Client: The site on my target, acylphosphatase, has a tryptophan on a strand beside a charged helix. How does my nanobody meet it?

Target: MSEKSRIRIFVSGSVQGVFFRSQTKNKAEELGLFGWVRNLTDGRVEILAEGEREKLEKLVDWARKGPDSARVDGLQIDWQEFKGEFEDFEIKYGG

Starting nanobody: QVQLVESGGGLVQPGGSLRLSCAASGFTLSKYDMSWVRQAPGEGFEWVSSIFSSGHTTDGDSAKGRFTTSRDDAKNTLYLQMSNLQPEDTGVYYCATGQIITLDRSLGSWGQGTQVTVSS

Consultant: Numbering runs sequentially along each chain, without an antibody scheme. That tryptophan is the target's W79, touched by binder D33 in CDR1 and F52 in CDR2. CDR2 also meets the helix, while CDR3 reaches helical R64 and the strand from D73 to I77. All structures and binding outcomes here are computed estimates, and none has been measured.

Client: What does D33E+F52I do to the binder?

Consultant: Predicted affinity falls sharply, leaving no reliable pose. Binder D33 forms a salt bridge with target R53 and a hydrogen bond to W79, while F52 rests against target E57, V60 and W79. A longer acid or a missing ring could each spoil that fit.

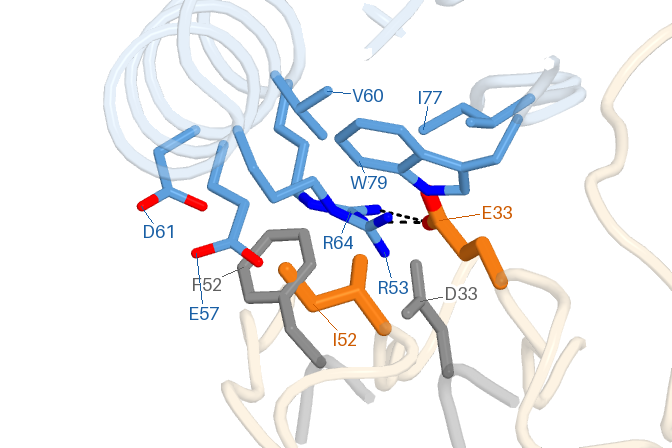
D33E+F52I near target R53, V60 and W79, with old side chains gray, new ones orange and target residues blue. In every panel, a dashed line is a polar contact in that particular model; the discussion ignores those that don't recur across predictions.

Client: And I101P+L103N, in CDR3?

Consultant: This is expected to help and becomes the running best. Binder I101 touches target R64, G74 and L75; proline shifts to V72, D73 and G74, perhaps stiffening the loop. Neither residue at binder 103 makes lasting contact, and the edits' shares are unknown.

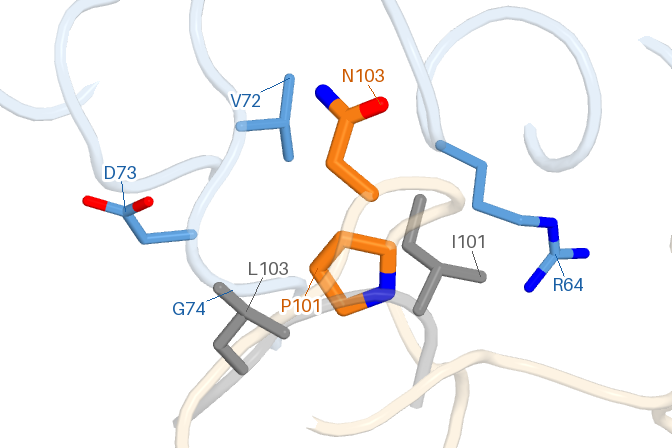
I101P+L103N with target R64, V72, D73 and G74.

Client: Building on that, F52W+G108S?

Consultant: It scores far below the running best, and docking becomes uncertain. Tryptophan may be too bulky for binder F52's place against target V60 and W79. Binder G108 has no stable contact, but could matter for loop shape.

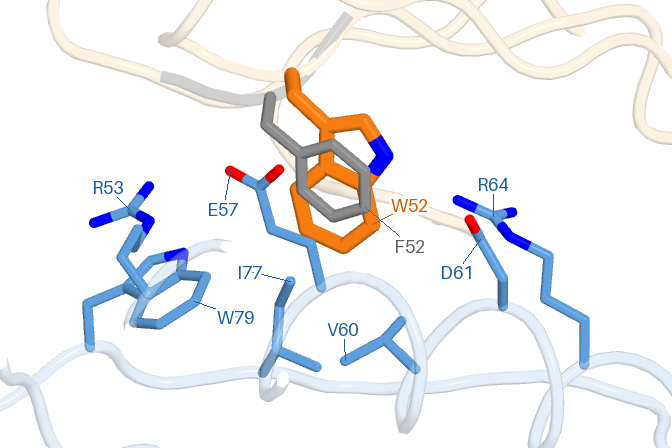
F52W near target E57, V60 and W79.

Client: What about D33F+F52W+S53D?

Consultant: The predicted effect is strongly negative, with no trustworthy pose. Besides enlarging binder F52, this replaces the groups through which binder D33 and S53 hydrogen-bond to target W79 and R53, respectively.

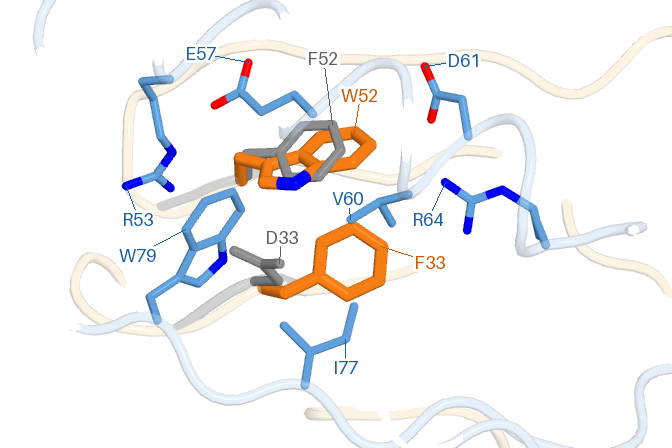
D33F+F52W near target R53, V60 and W79.

Client: F52W+H56R?

Consultant: That is expected to hurt badly, and the placement is again unresolved. Binder H56, in CDR2, touches and hydrogen-bonds to target E57. Arginine should suit an acidic partner, so I suspect the tryptophan.

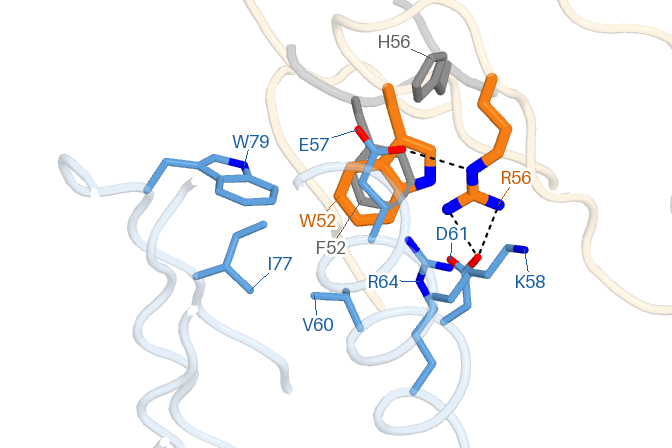
F52W+H56R near target E57, D61 and W79.

Client: How does D33F+I100M+G108S fare?

Consultant: Predicted affinity drops steeply, without a dependable pose. Phenylalanine cannot accept binder D33's hydrogen bond from target W79. Binder I100 bonds to target R64 through its backbone, which methionine could in principle preserve.

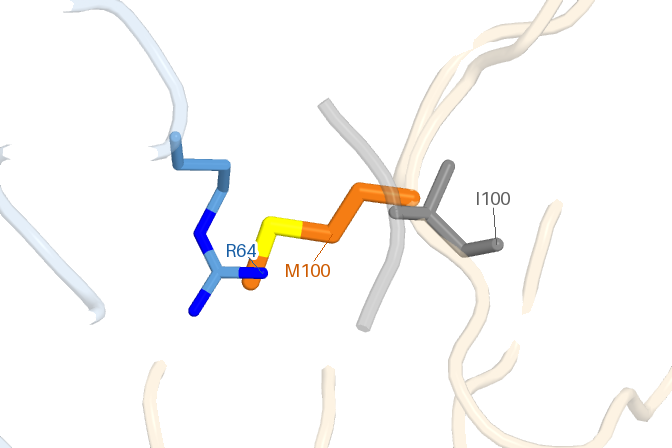
I100M beside target R64.

Client: And S50T+S53R, in CDR2?

Consultant: It scores far below the running best and finds no convincing pose. Binder S50 only grazes target R64, but S53 hydrogen-bonds to target R53. Putting arginine there plausibly brings crowding and charge repulsion.

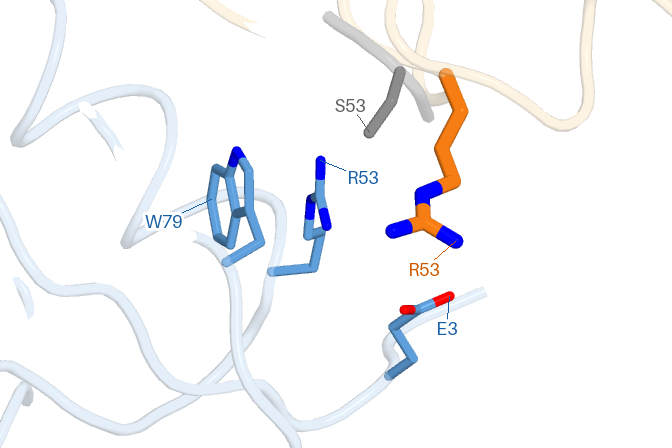
S53R near target E3, R53 and W79.

Client: What happens with F52V+R105Y?

Consultant: The predicted effect is heavily negative, and the docking is unreliable. Binder R105 makes no persistent target contact, so the likelier cause is valine failing to cover target E57, V60 and W79 as F52 does.

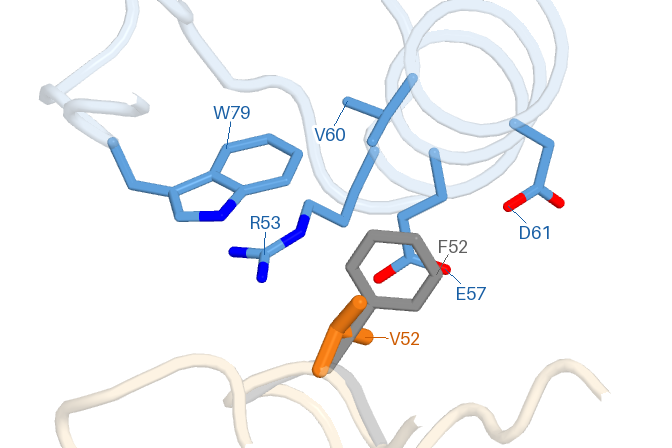
F52V near target E57, V60 and W79.

Client: T58V+T102S?

Consultant: Predicted affinity falls a long way. Binder T58, in CDR2, hydrogen-bonds to target D61; valine lacks the hydroxyl and leans on R64 instead. Binder T102 lies against target R64, bonded backbone to backbone, whereas serine just brushes D73. Either loss could matter.

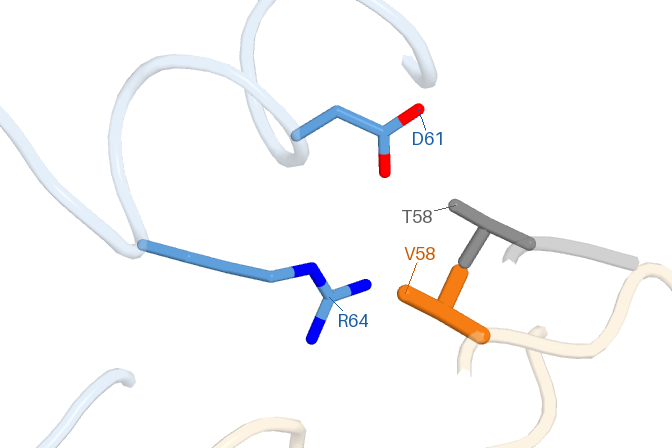
T58V near target D61 and R64.

Client: What about H56R+I100M?

Consultant: The pair is expected to help and is the new running best. Binder R56 extends histidine's contact with target E57 into salt bridges with E57 and D61, plus a hydrogen bond to E57's backbone. Binder M100 trades its backbone bond with target R64 for one with L75, and nestles against R64, V72, G74 and L75. Binder T102 now bonds to target D73's backbone, though binder K64 comes near the like-charged target K65. The earlier setbacks with these edits probably came from their companions.

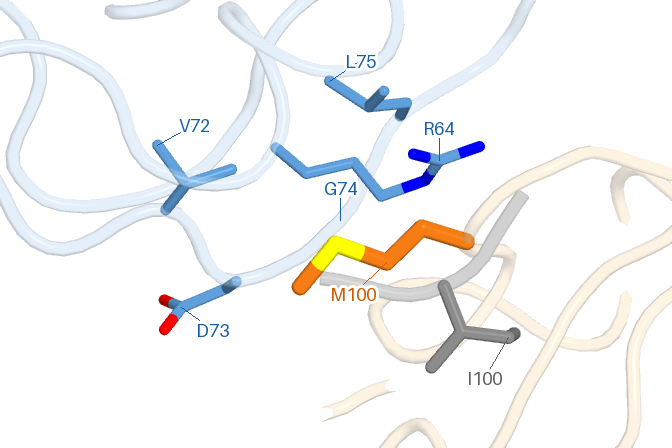
I100M with target R64, V72, G74 and L75.

Client: On that design, S54G+N103D+L107H?

Consultant: Predicted affinity rises, making this the running best. Binder 54 gives up its hydrogen bond to target E57. Binder N103 by now hydrogen-bonds to target S12 and lies against S12, D73 and G74, and aspartate does the same. Binder 107 stays against target Q76, while T58 switches its hydrogen bond from target D61 to R64. These contacts don't clearly explain the gain.

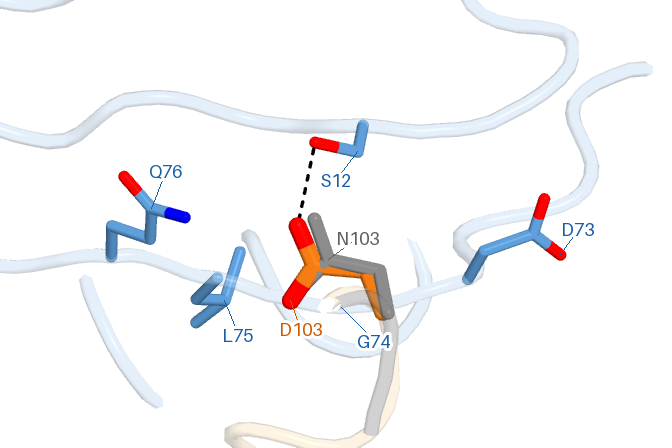
N103D near target S12, D73 and G74.

Client: From there, T58A+M100F?

Consultant: It scores below the running best. Alanine loses binder T58's hydrogen bond and packing with target R64. Binder F100 keeps methionine's contacts and adds target D73, so the lost threonine seems the likelier cause, though extra contact needn't mean better fit.

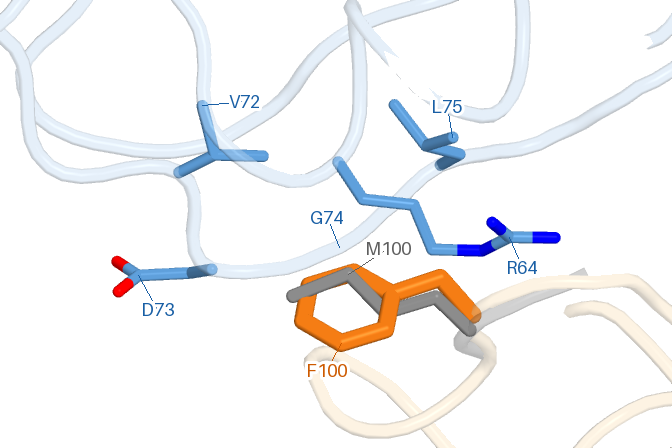
M100F with target R64, V72, D73 and L75.

Client: R56L+D103S?

Consultant: This is expected to hurt considerably. Leucine cannot form binder R56's salt bridges and hardly reaches target E57. Serine at binder 103 lets go of target S12, D73 and G74. Binder F52 gains contact with target D61, apparently little compensation.

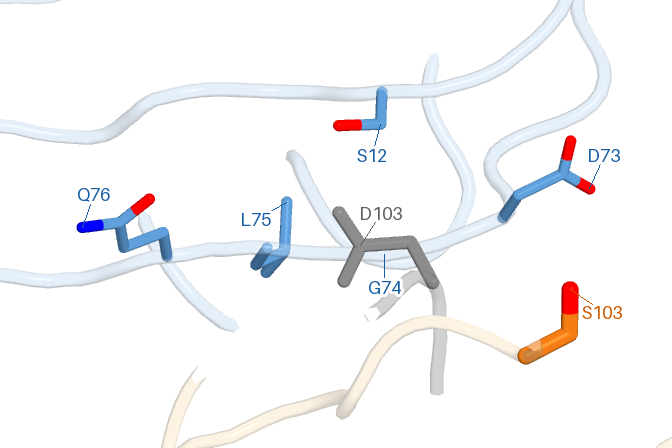
D103S near target S12, D73 and G74.

Client: And R56F+T58V+H107L?

Consultant: Predicted affinity plunges, and no credible pose emerges. Leucine at binder 107 has already sat against target Q76, so I suspect the other edits, which remove the polar groups binding target E57, D61 and R64.

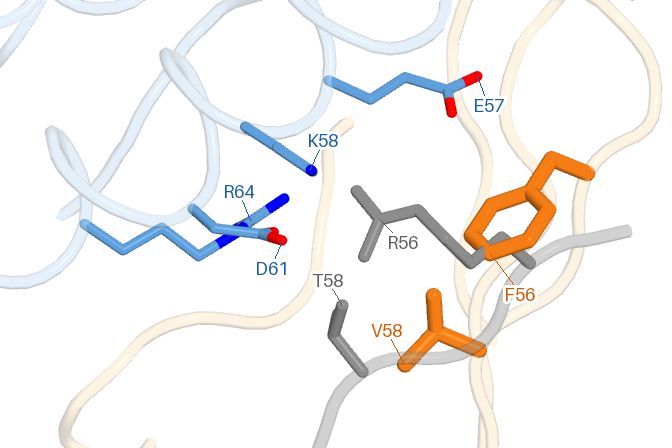
R56F+T58V near target E57, D61 and R64.

Client: How about D33E+D103R?

Consultant: It scores far below the running best. Binder E33 keeps the hydrogen bond to target W79 and adds contact with I77. Binder R103 gains a salt bridge and backbone bond with target D73, but leaves S12 and approaches the positive R71. Binder T102 also loses its bond to target D73. Those costs may outweigh the new bridge.

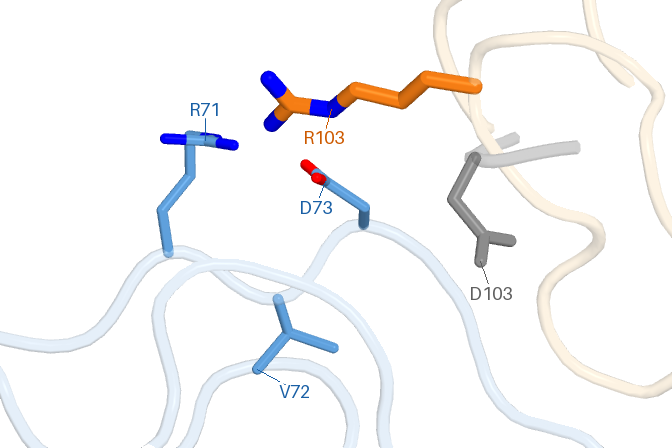
D103R with target R71, V72 and D73.

Client: D33F+S50D+Q99F?

Consultant: The predicted effect is severely negative, leaving the pose in doubt. Binder Q99, in CDR3, sits against target V60 and I77 and hydrogen-bonds to R64. Phenylalanines can make neither that bond nor binder D33's to target W79. The effect of an acid at binder 50, near target R64, is unclear.

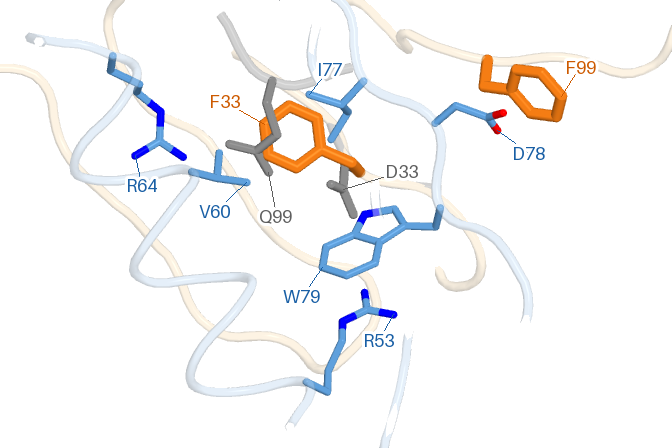
D33F+Q99F near target V60, R64, I77 and W79.

Client: F52Y+T58D?

Consultant: These are expected to hurt greatly, with no settled pose. Tyrosine adds a hydroxyl where binder F52 meets target V60 and W79. Aspartate at binder 58 might pair with target R64, but could be repelled by target D61.

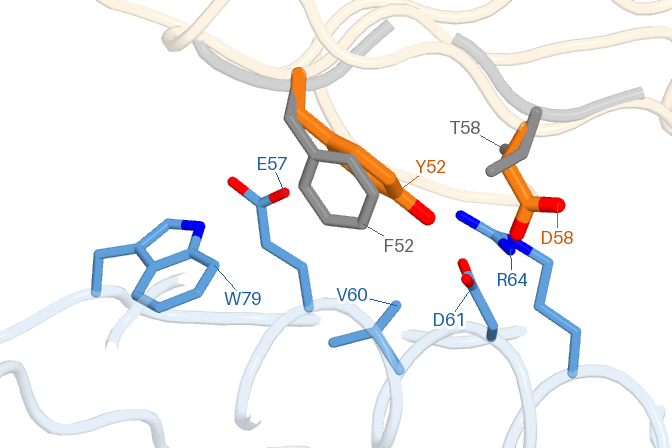
F52Y+T58D near target V60, D61, R64 and W79.

Client: Which design is best overall?

Consultant: The one carrying S54G+H56R+I100M+I101P+L103D+L107H. Its predicted affinity is far above the start's, and its interface is confidently modelled.

Final nanobody: QVQLVESGGGLVQPGGSLRLSCAASGFTLSKYDMSWVRQAPGEGFEWVSSIFSGGRTTDGDSAKGRFTTSRDDAKNTLYLQMSNLQPEDTGVYYCATGQMPTDDRSHGSWGQGTQVTVSS

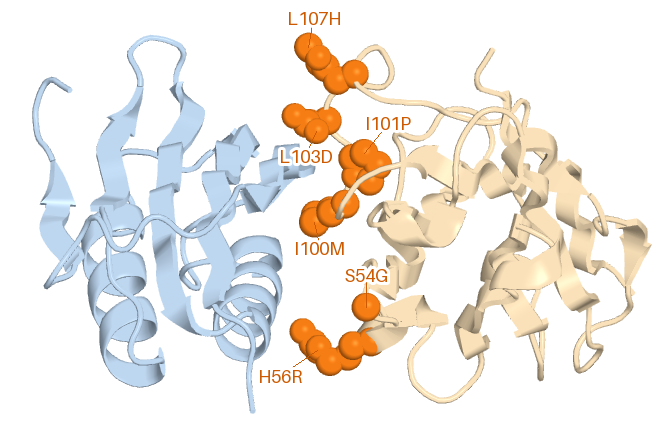
The final complex, with the target pale blue, the binder pale orange and side chains that differ from the start as orange spheres.

Client: So what does this target want?

Consultant: The predictions favor keeping binder F52 against target V60 and W79, with short, polar D33 and S53 bonding to target W79 and R53. Along the helix, they favor arginine at binder 56 for target E57 and D61, and hydrogen-bonding T58 and Q99 for target R64. Along the strands, they favor flexible, hydrophobic M100 beside target V72 to L75, followed by P101 and T102, with aspartate or asparagine at binder 103 for target S12.

They disfavor designs that resize F52, alter D33, strip the polar groups from binder 56, 58 or 99, or put arginine near target R53 or R71. Every trial combines edits, so these preferences for individual positions remain inferences.